# A helical minibinder against an NTF2 family protein

The target is a nuclear transport factor 2 (NTF2) family protein from an Anaerolineales bacterium, possibly a single domain of it.

Target sequence: MTRQQLIETLQIWMNAWNEHDLDEVMMLFHDEAIFENWDGKITRGKANIRRLWTPWFANHGDFHFALEDIVVDETAQKALLRWRCTWPSPEKTTRGEPEVRQGLDVLHFAEGLITHKLTYSKTVVLVNGRRHLLP

The site spans a helix, several strands and their adjoining loops, and mixes charged side chains with nonpolar surface. The binder, a 92-residue miniprotein, meets it with three helices, chiefly the third.

Starting design: SAEDNARDLAVARELLADAAYYAERVGDPKLLAYVAEFTAERDAHAASEDPAFELSIKLDPYMRALRVFWVVVLDAYDQQQEAQGGGGRRRR

All structures and binding effects described here are predicted by computation, and none is measured. Each variant is compared with the baseline, the best design up to that point. Mutations are always in the binder, and target residues are identified as such.

## Helix 3 and the helix 1 anchor

The first variant combines Arg67 to Lys with Asp75 to Met, and predicted affinity falls sharply. In the baseline, Arg67 lies against the target's Pro135 and hydrogen-bonds to its backbone. Asp75 forms a salt bridge with the target's Arg130 and hydrogen bonds with its Asn128 and His132. The variant has no reliable docked structure. Methionine cannot replace that polar network and lysine has less reach than arginine, so either could be responsible.

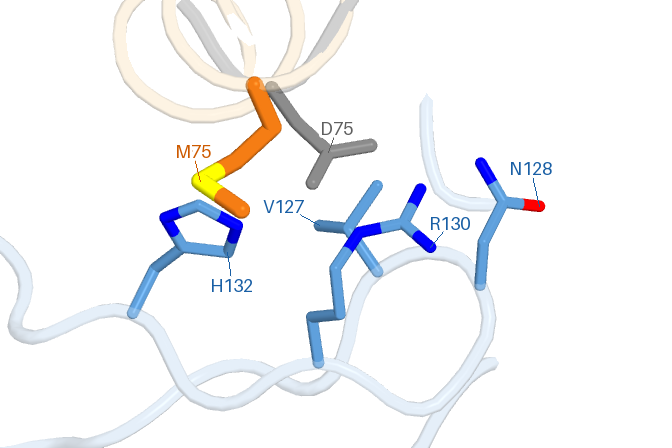
Asp75 to Met, overlaid on the baseline pose near target Val127, Asn128, Arg130 and His132, with the old side chain gray, the new one orange and target residues blue. Throughout, dashed lines are the polar contacts of just the one model drawn; a bond that most other predictions lack is treated as absent in the text.

Asp8 to Asn together with Phe53 to His is predicted to be strongly deleterious. Asp8 pairs with the target's Lys41, while Phe53 rests against its Thr43, Asn48 and Arg51. The variant cannot be placed with confidence, plausibly because it gives up both a charge pair and a nonpolar ring.

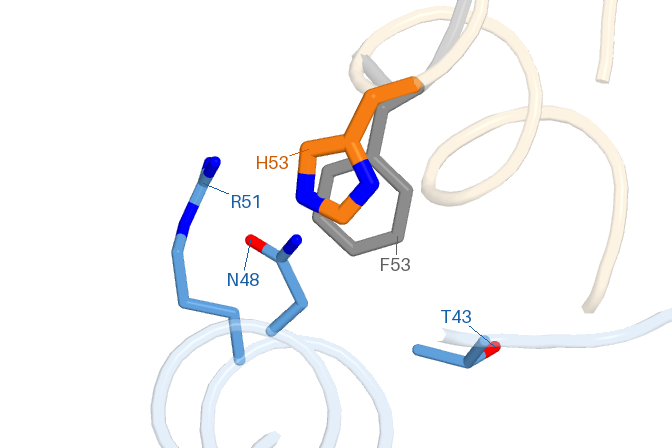
Phe53 to His, overlaid on the baseline pose beside target Thr43, Asn48 and Arg51.

A variant carrying Arg64 to Gln, Arg67 to Ser and Arg89 to Trp scores far below the baseline, with no dependable binding mode. Arg64 had formed salt bridges with the target's Glu91 and Glu99, and serine is probably too short to reach the target's Pro135 as Arg67 does. Arg89, in a loop, had no persistent contact. The three effects cannot be separated.

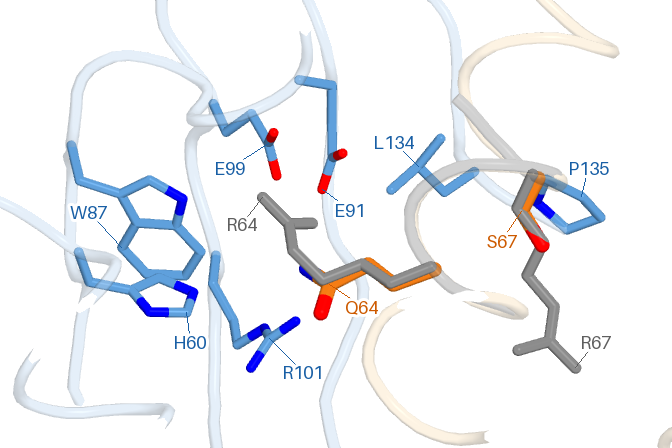
Arg64 to Gln and Arg67 to Ser, overlaid on the baseline pose near target Glu91, Glu99 and Pro135.

## Helix 2 and the target's Glu91 loop

With Tyr34 to Arg, predicted affinity rises sharply. The tyrosine in helix 2 touched only the target's Thr93. Arginine keeps that contact, lies along the target's Lys92 and forms a salt bridge with its Glu91, which apparently outweighs the nearby positive charge of Lys92. Elsewhere, binder Arg64 gives up its own bridge to that glutamate, while Leu15, Leu31 and Phe38 gain contacts. This variant becomes the baseline.

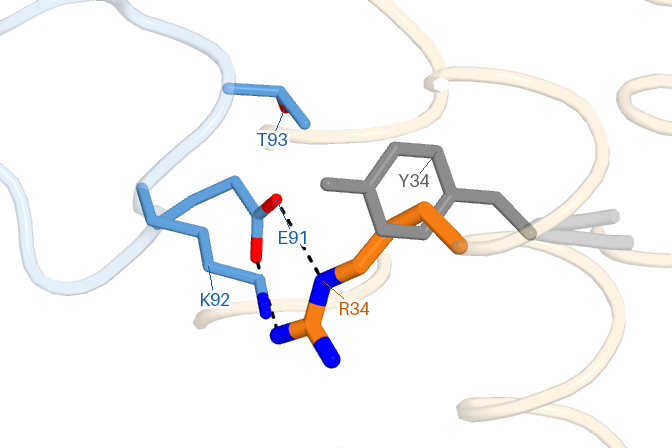
Tyr34 to Arg, with target Glu91, Lys92 and Thr93.

## The middle of helix 3 and its neighbors

Glu37 to Gln, Arg67 to Met and Val71 to Ile together underperform badly in silico, and no clear pose emerges. Glutamine cannot keep Glu37's salt bridge to the target's Lys92, nor methionine Arg67's hydrogen bond to the target backbone. Isoleucine may also crowd the patch where Val71 meets the target's Val125, Val127, His132 and Leu134. Every variant that replaces Arg67 fares poorly, though each has other mutations too.

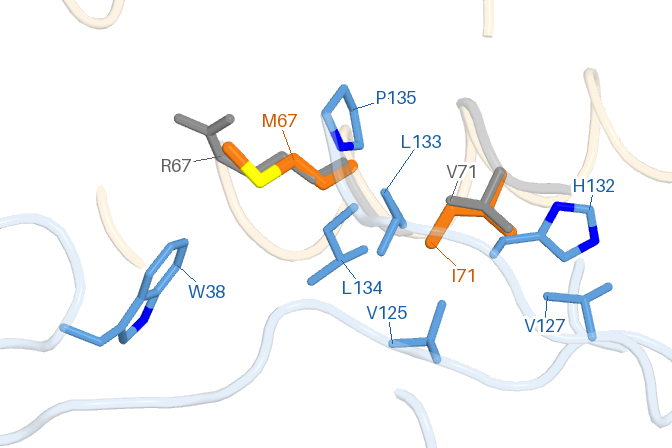
Val71 to Ile and Arg67 to Met, overlaid on the baseline pose near target Val127, His132, Leu134 and Pro135.

On its own, Phe69 to Asn is predicted to be very harmful. The phenyl ring lies across the target's Glu91 and Thr93, and with asparagine the complex is no longer modelled convincingly. This suggests that even a polar loop can need a broad nonpolar partner.

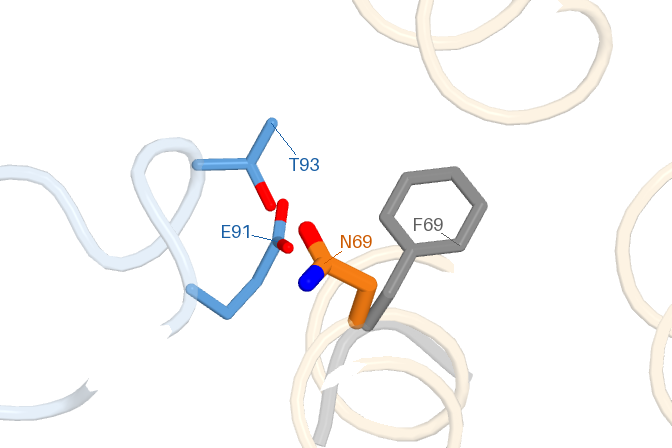
Phe69 to Asn, overlaid on the baseline pose beside target Glu91 and Thr93.

Ala65 to Ser is predicted to be neutral. Alanine only grazes the target's Glu91, whereas serine hydrogen-bonds to it. Packing lost at binder Leu31 and Arg64 may offset the bond, or an exposed hydrogen bond may simply be worth little in competition with water. Alanine stays in the baseline.

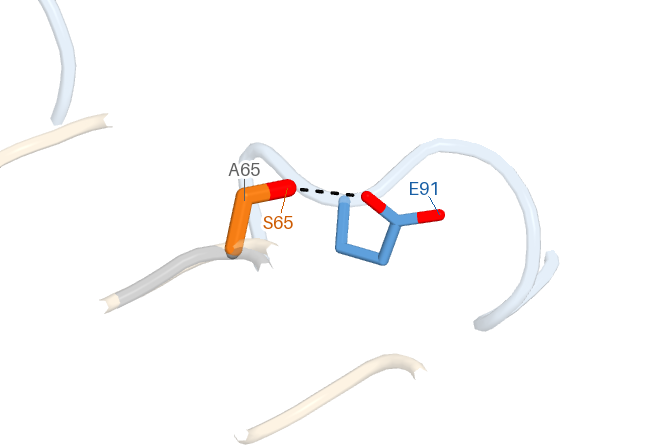
Ala65 to Ser, with target Glu91.

## Helices 1 and 3 across the site

Predicted affinity drops steeply with Asp8 to Tyr. The mutation removes the charge that pairs with the target's Lys41, and the binder finds no settled position. Together with the earlier asparagine variant, this points to a need for an acidic residue here, although tyrosine's bulk may also matter.

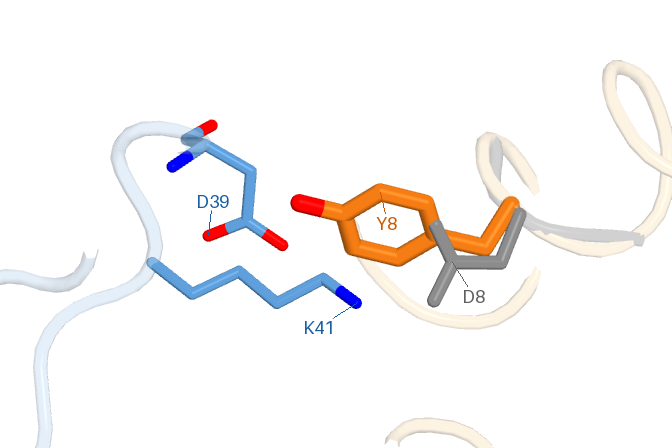
Asp8 to Tyr, overlaid on the baseline pose near target Asp39 and Lys41.

Phe69 to His scores below the baseline. Histidine still covers the target's Glu91 and Thr93 and adds a hydrogen bond to the threonine, while binder Arg64 loses touch with the target's Pro90. The penalty is smaller than with asparagine, suggesting that a ring helps and a nonpolar ring helps most.

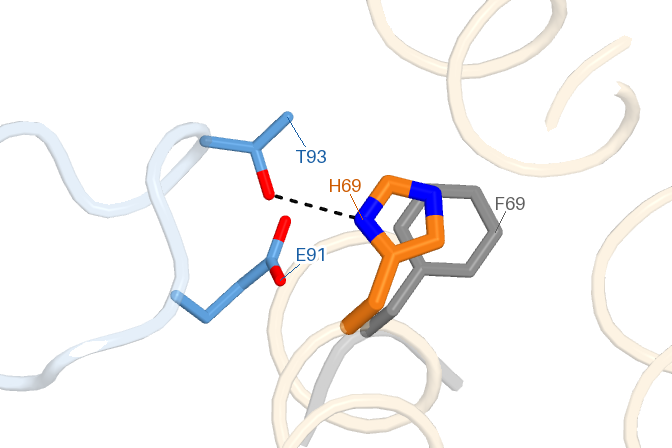
Phe69 to His, with target Glu91 and Thr93.

The combination of Leu15 to Glu, Ile57 to Leu and Asp60 to Glu is predicted to be highly deleterious, leaving the pose uncertain. Leu15 had packed against the target's Pro135, a nonpolar contact poorly suited to a carboxylate. Ile57 had fitted against the target's Arg51 and Leu52, and Asp60 had just brushed its Asn37. The charge at position 15 is a likely culprit, but is not tested alone.

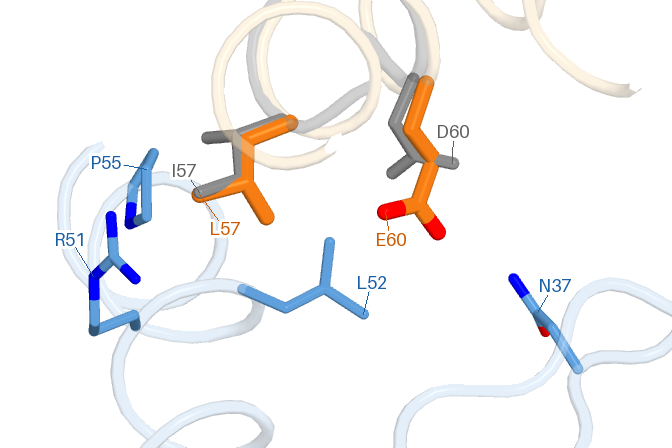
Ile57 to Leu and Asp60 to Glu, overlaid on the baseline pose near target Asn37, Arg51, Leu52 and Pro55.

Gln79 to Tyr underperforms by a wide margin in silico and yields no trustworthy complex. In the baseline the glutamine makes only glancing contact with the target's Asn128 and Arg130, so lost contacts do not explain the result.

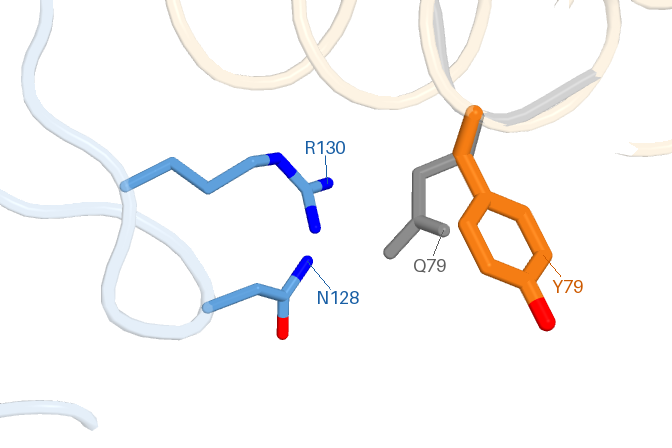
Gln79 to Tyr, overlaid on the baseline pose beside target Asn128 and Arg130.

## Around the target's Pro90 and Glu91

Pro61 to His, Arg64 to His and Ala65 to Arg are jointly predicted to be beneficial. Where proline had no stable contact, His61 touches the target's Pro90 and hydrogen-bonds to its Asn59. His64 trades a salt bridge with the target's Glu99 for a hydrogen bond, packs against its His60, Trp87 and Pro90, and avoids placing a firm positive charge near its Arg101. Arg65 extends over the target's Pro90 and Glu91. Fuller coverage of this loop may explain the gain, as may removing a proline from helix 3. All three mutations enter the baseline, none with individual credit.

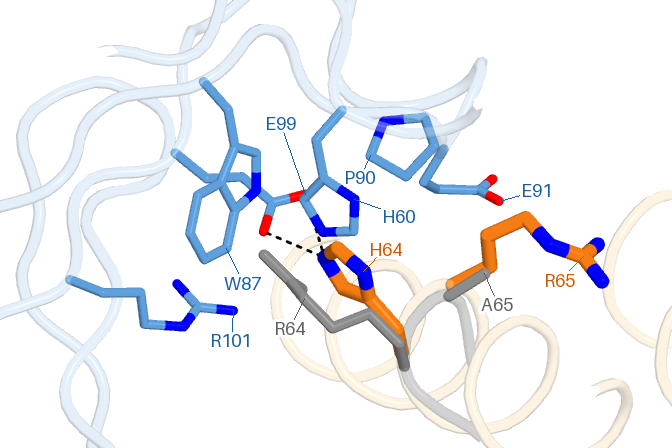
Arg64 to His and Ala65 to Arg, with target His60, Trp87, Pro90, Glu91, Glu99 and Arg101.

Arg34 to Lys, Glu54 to Gln and Arg65 to Lys together score far below this baseline. Lys34 hardly reaches the target's Glu91, Gln54 loses the salt bridge to its Arg51, and Lys65 no longer holds its Pro90 or Glu91. Binder Glu37 also parts from the target's Lys92. New contacts from binder Asp60 to the target's Leu52 and Trp56 evidently do not compensate.

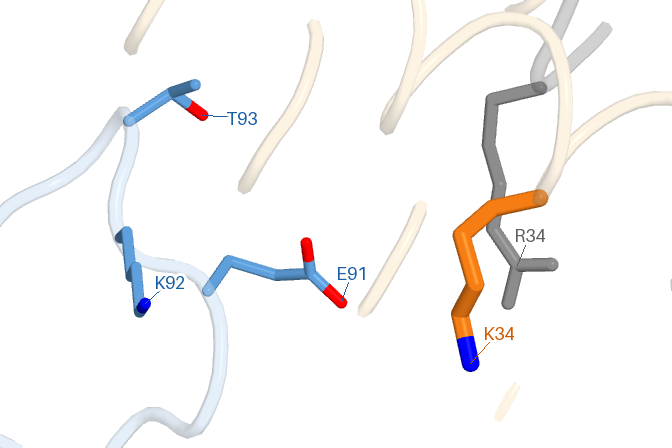
Arg34 to Lys, with target Glu91, Lys92 and Thr93.

With Leu15 to Val, Arg34 to Lys and Glu82 to Ile, predicted affinity again falls sharply. Val15 still touches the target's Pro135, but Ile82 forfeits a salt bridge to its Arg130. Lys34 keeps the bridge to the target's Glu91 this time, yet loses the packing against its Lys92 and Thr93, and binder Glu37 again loses its pairing. Both Lys34 variants hint that arginine supplies useful shape as well as charge, though neither isolates the effect.

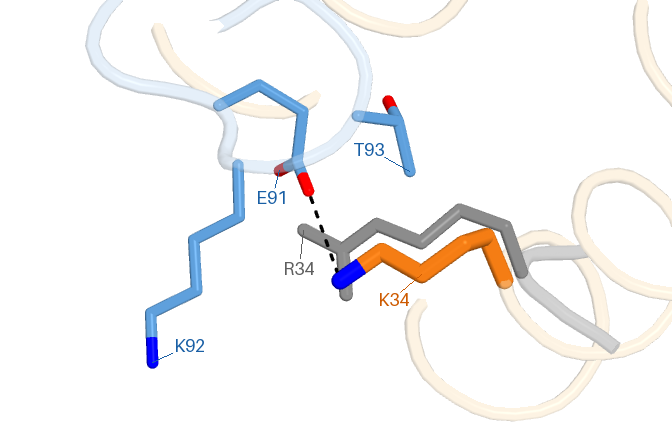
Arg34 to Lys, shown against target Glu91, Lys92 and Thr93.

Val68 to Asp is predicted to be severely harmful, and no credible docking remains. Valine sits against the target's Glu91 and Glu99, so an aspartate would probably be repelled by both and be costly to shield from water.

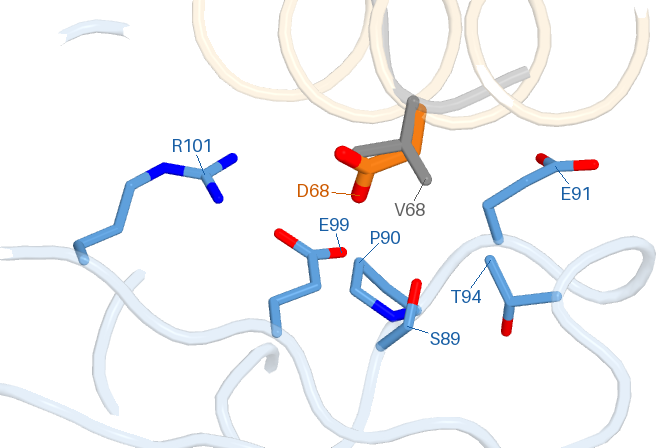
Val68 to Asp, overlaid on the baseline pose near target Pro90, Glu91, Glu99 and Arg101.

## The target's C-terminal proline

Val11 to Tyr with Phe38 to Leu outperforms the baseline in silico. Val11 had no lasting contact, whereas tyrosine reaches the target's Pro135, and aromatic rings often stack well on proline. Leu38 gives up phenylalanine's contact with the target's Glu91. Elsewhere, binder Arg67 gains contact with the target's Trp38, and binder His61 loses its hydrogen bond. The tyrosine is a plausible source of the gain, but the pair is only tested together. Both mutations are kept.

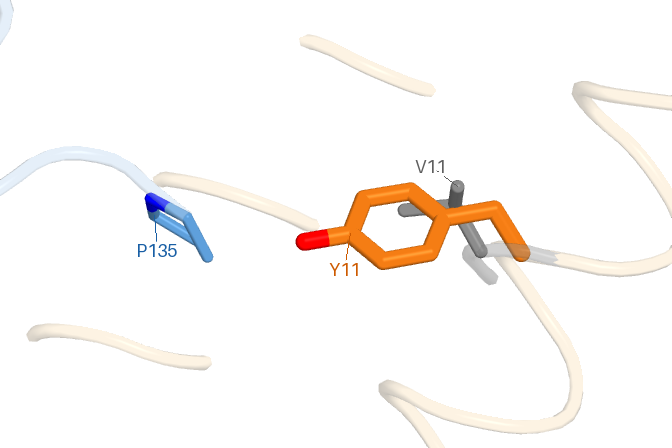
Val11 to Tyr, with target Pro135.

## What the target wants from a binder

That last variant is the best overall. It carries Tyr11, Arg34, Leu38, His61, His64 and Arg65, scores far above the starting design and has a confidently modelled interface.

Final design: SAEDNARDLAYARELLADAAYYAERVGDPKLLARVAELTAERDAHAASEDPAFELSIKLDHYMHRLRVFWVVVLDAYDQQQEAQGGGGRRRR

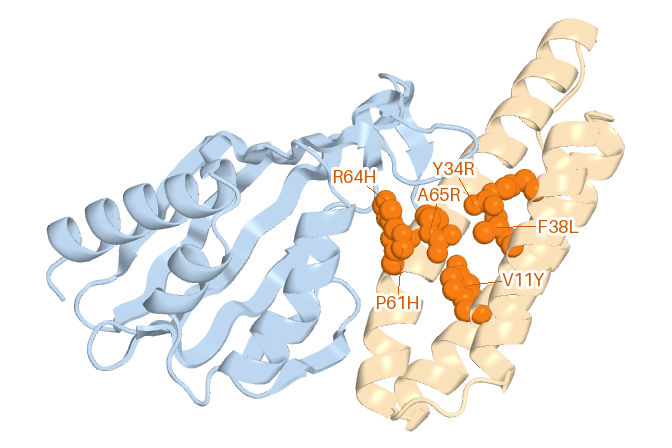
The final complex, with the target pale blue, the binder pale orange and side chains that differ from the start as orange spheres.

The predictions favor a binder that grips the target's loop from Pro90 to Thr93. Single mutations support arginine at binder position 34, a nonpolar aromatic ring at 69 and an uncharged residue such as valine at 68. His61, His64 and Arg65 are favored as a group.

Around the target's Pro135, the favored arrangement is Tyr11, Leu15 and Trp70 for packing, with Arg67 bonding to the backbone. Binder Phe53 and Ile57 cover the target's helix, and Val71 meets its His132. Acidic binder residues match the site's positive charges: Asp8 with Lys41, Glu37 with Lys92, Glu54 with Arg51 and Asp75 with Arg130. Of these positions, only 8 is tested alone.

The predictions disfavor a negative charge at 68, polar replacements at 69, tyrosine at 8 or 79 and, less certainly, lysine in place of the interface arginines. An added hydrogen bond, as with Ser65 or His69, is not enough by itself to raise predicted affinity.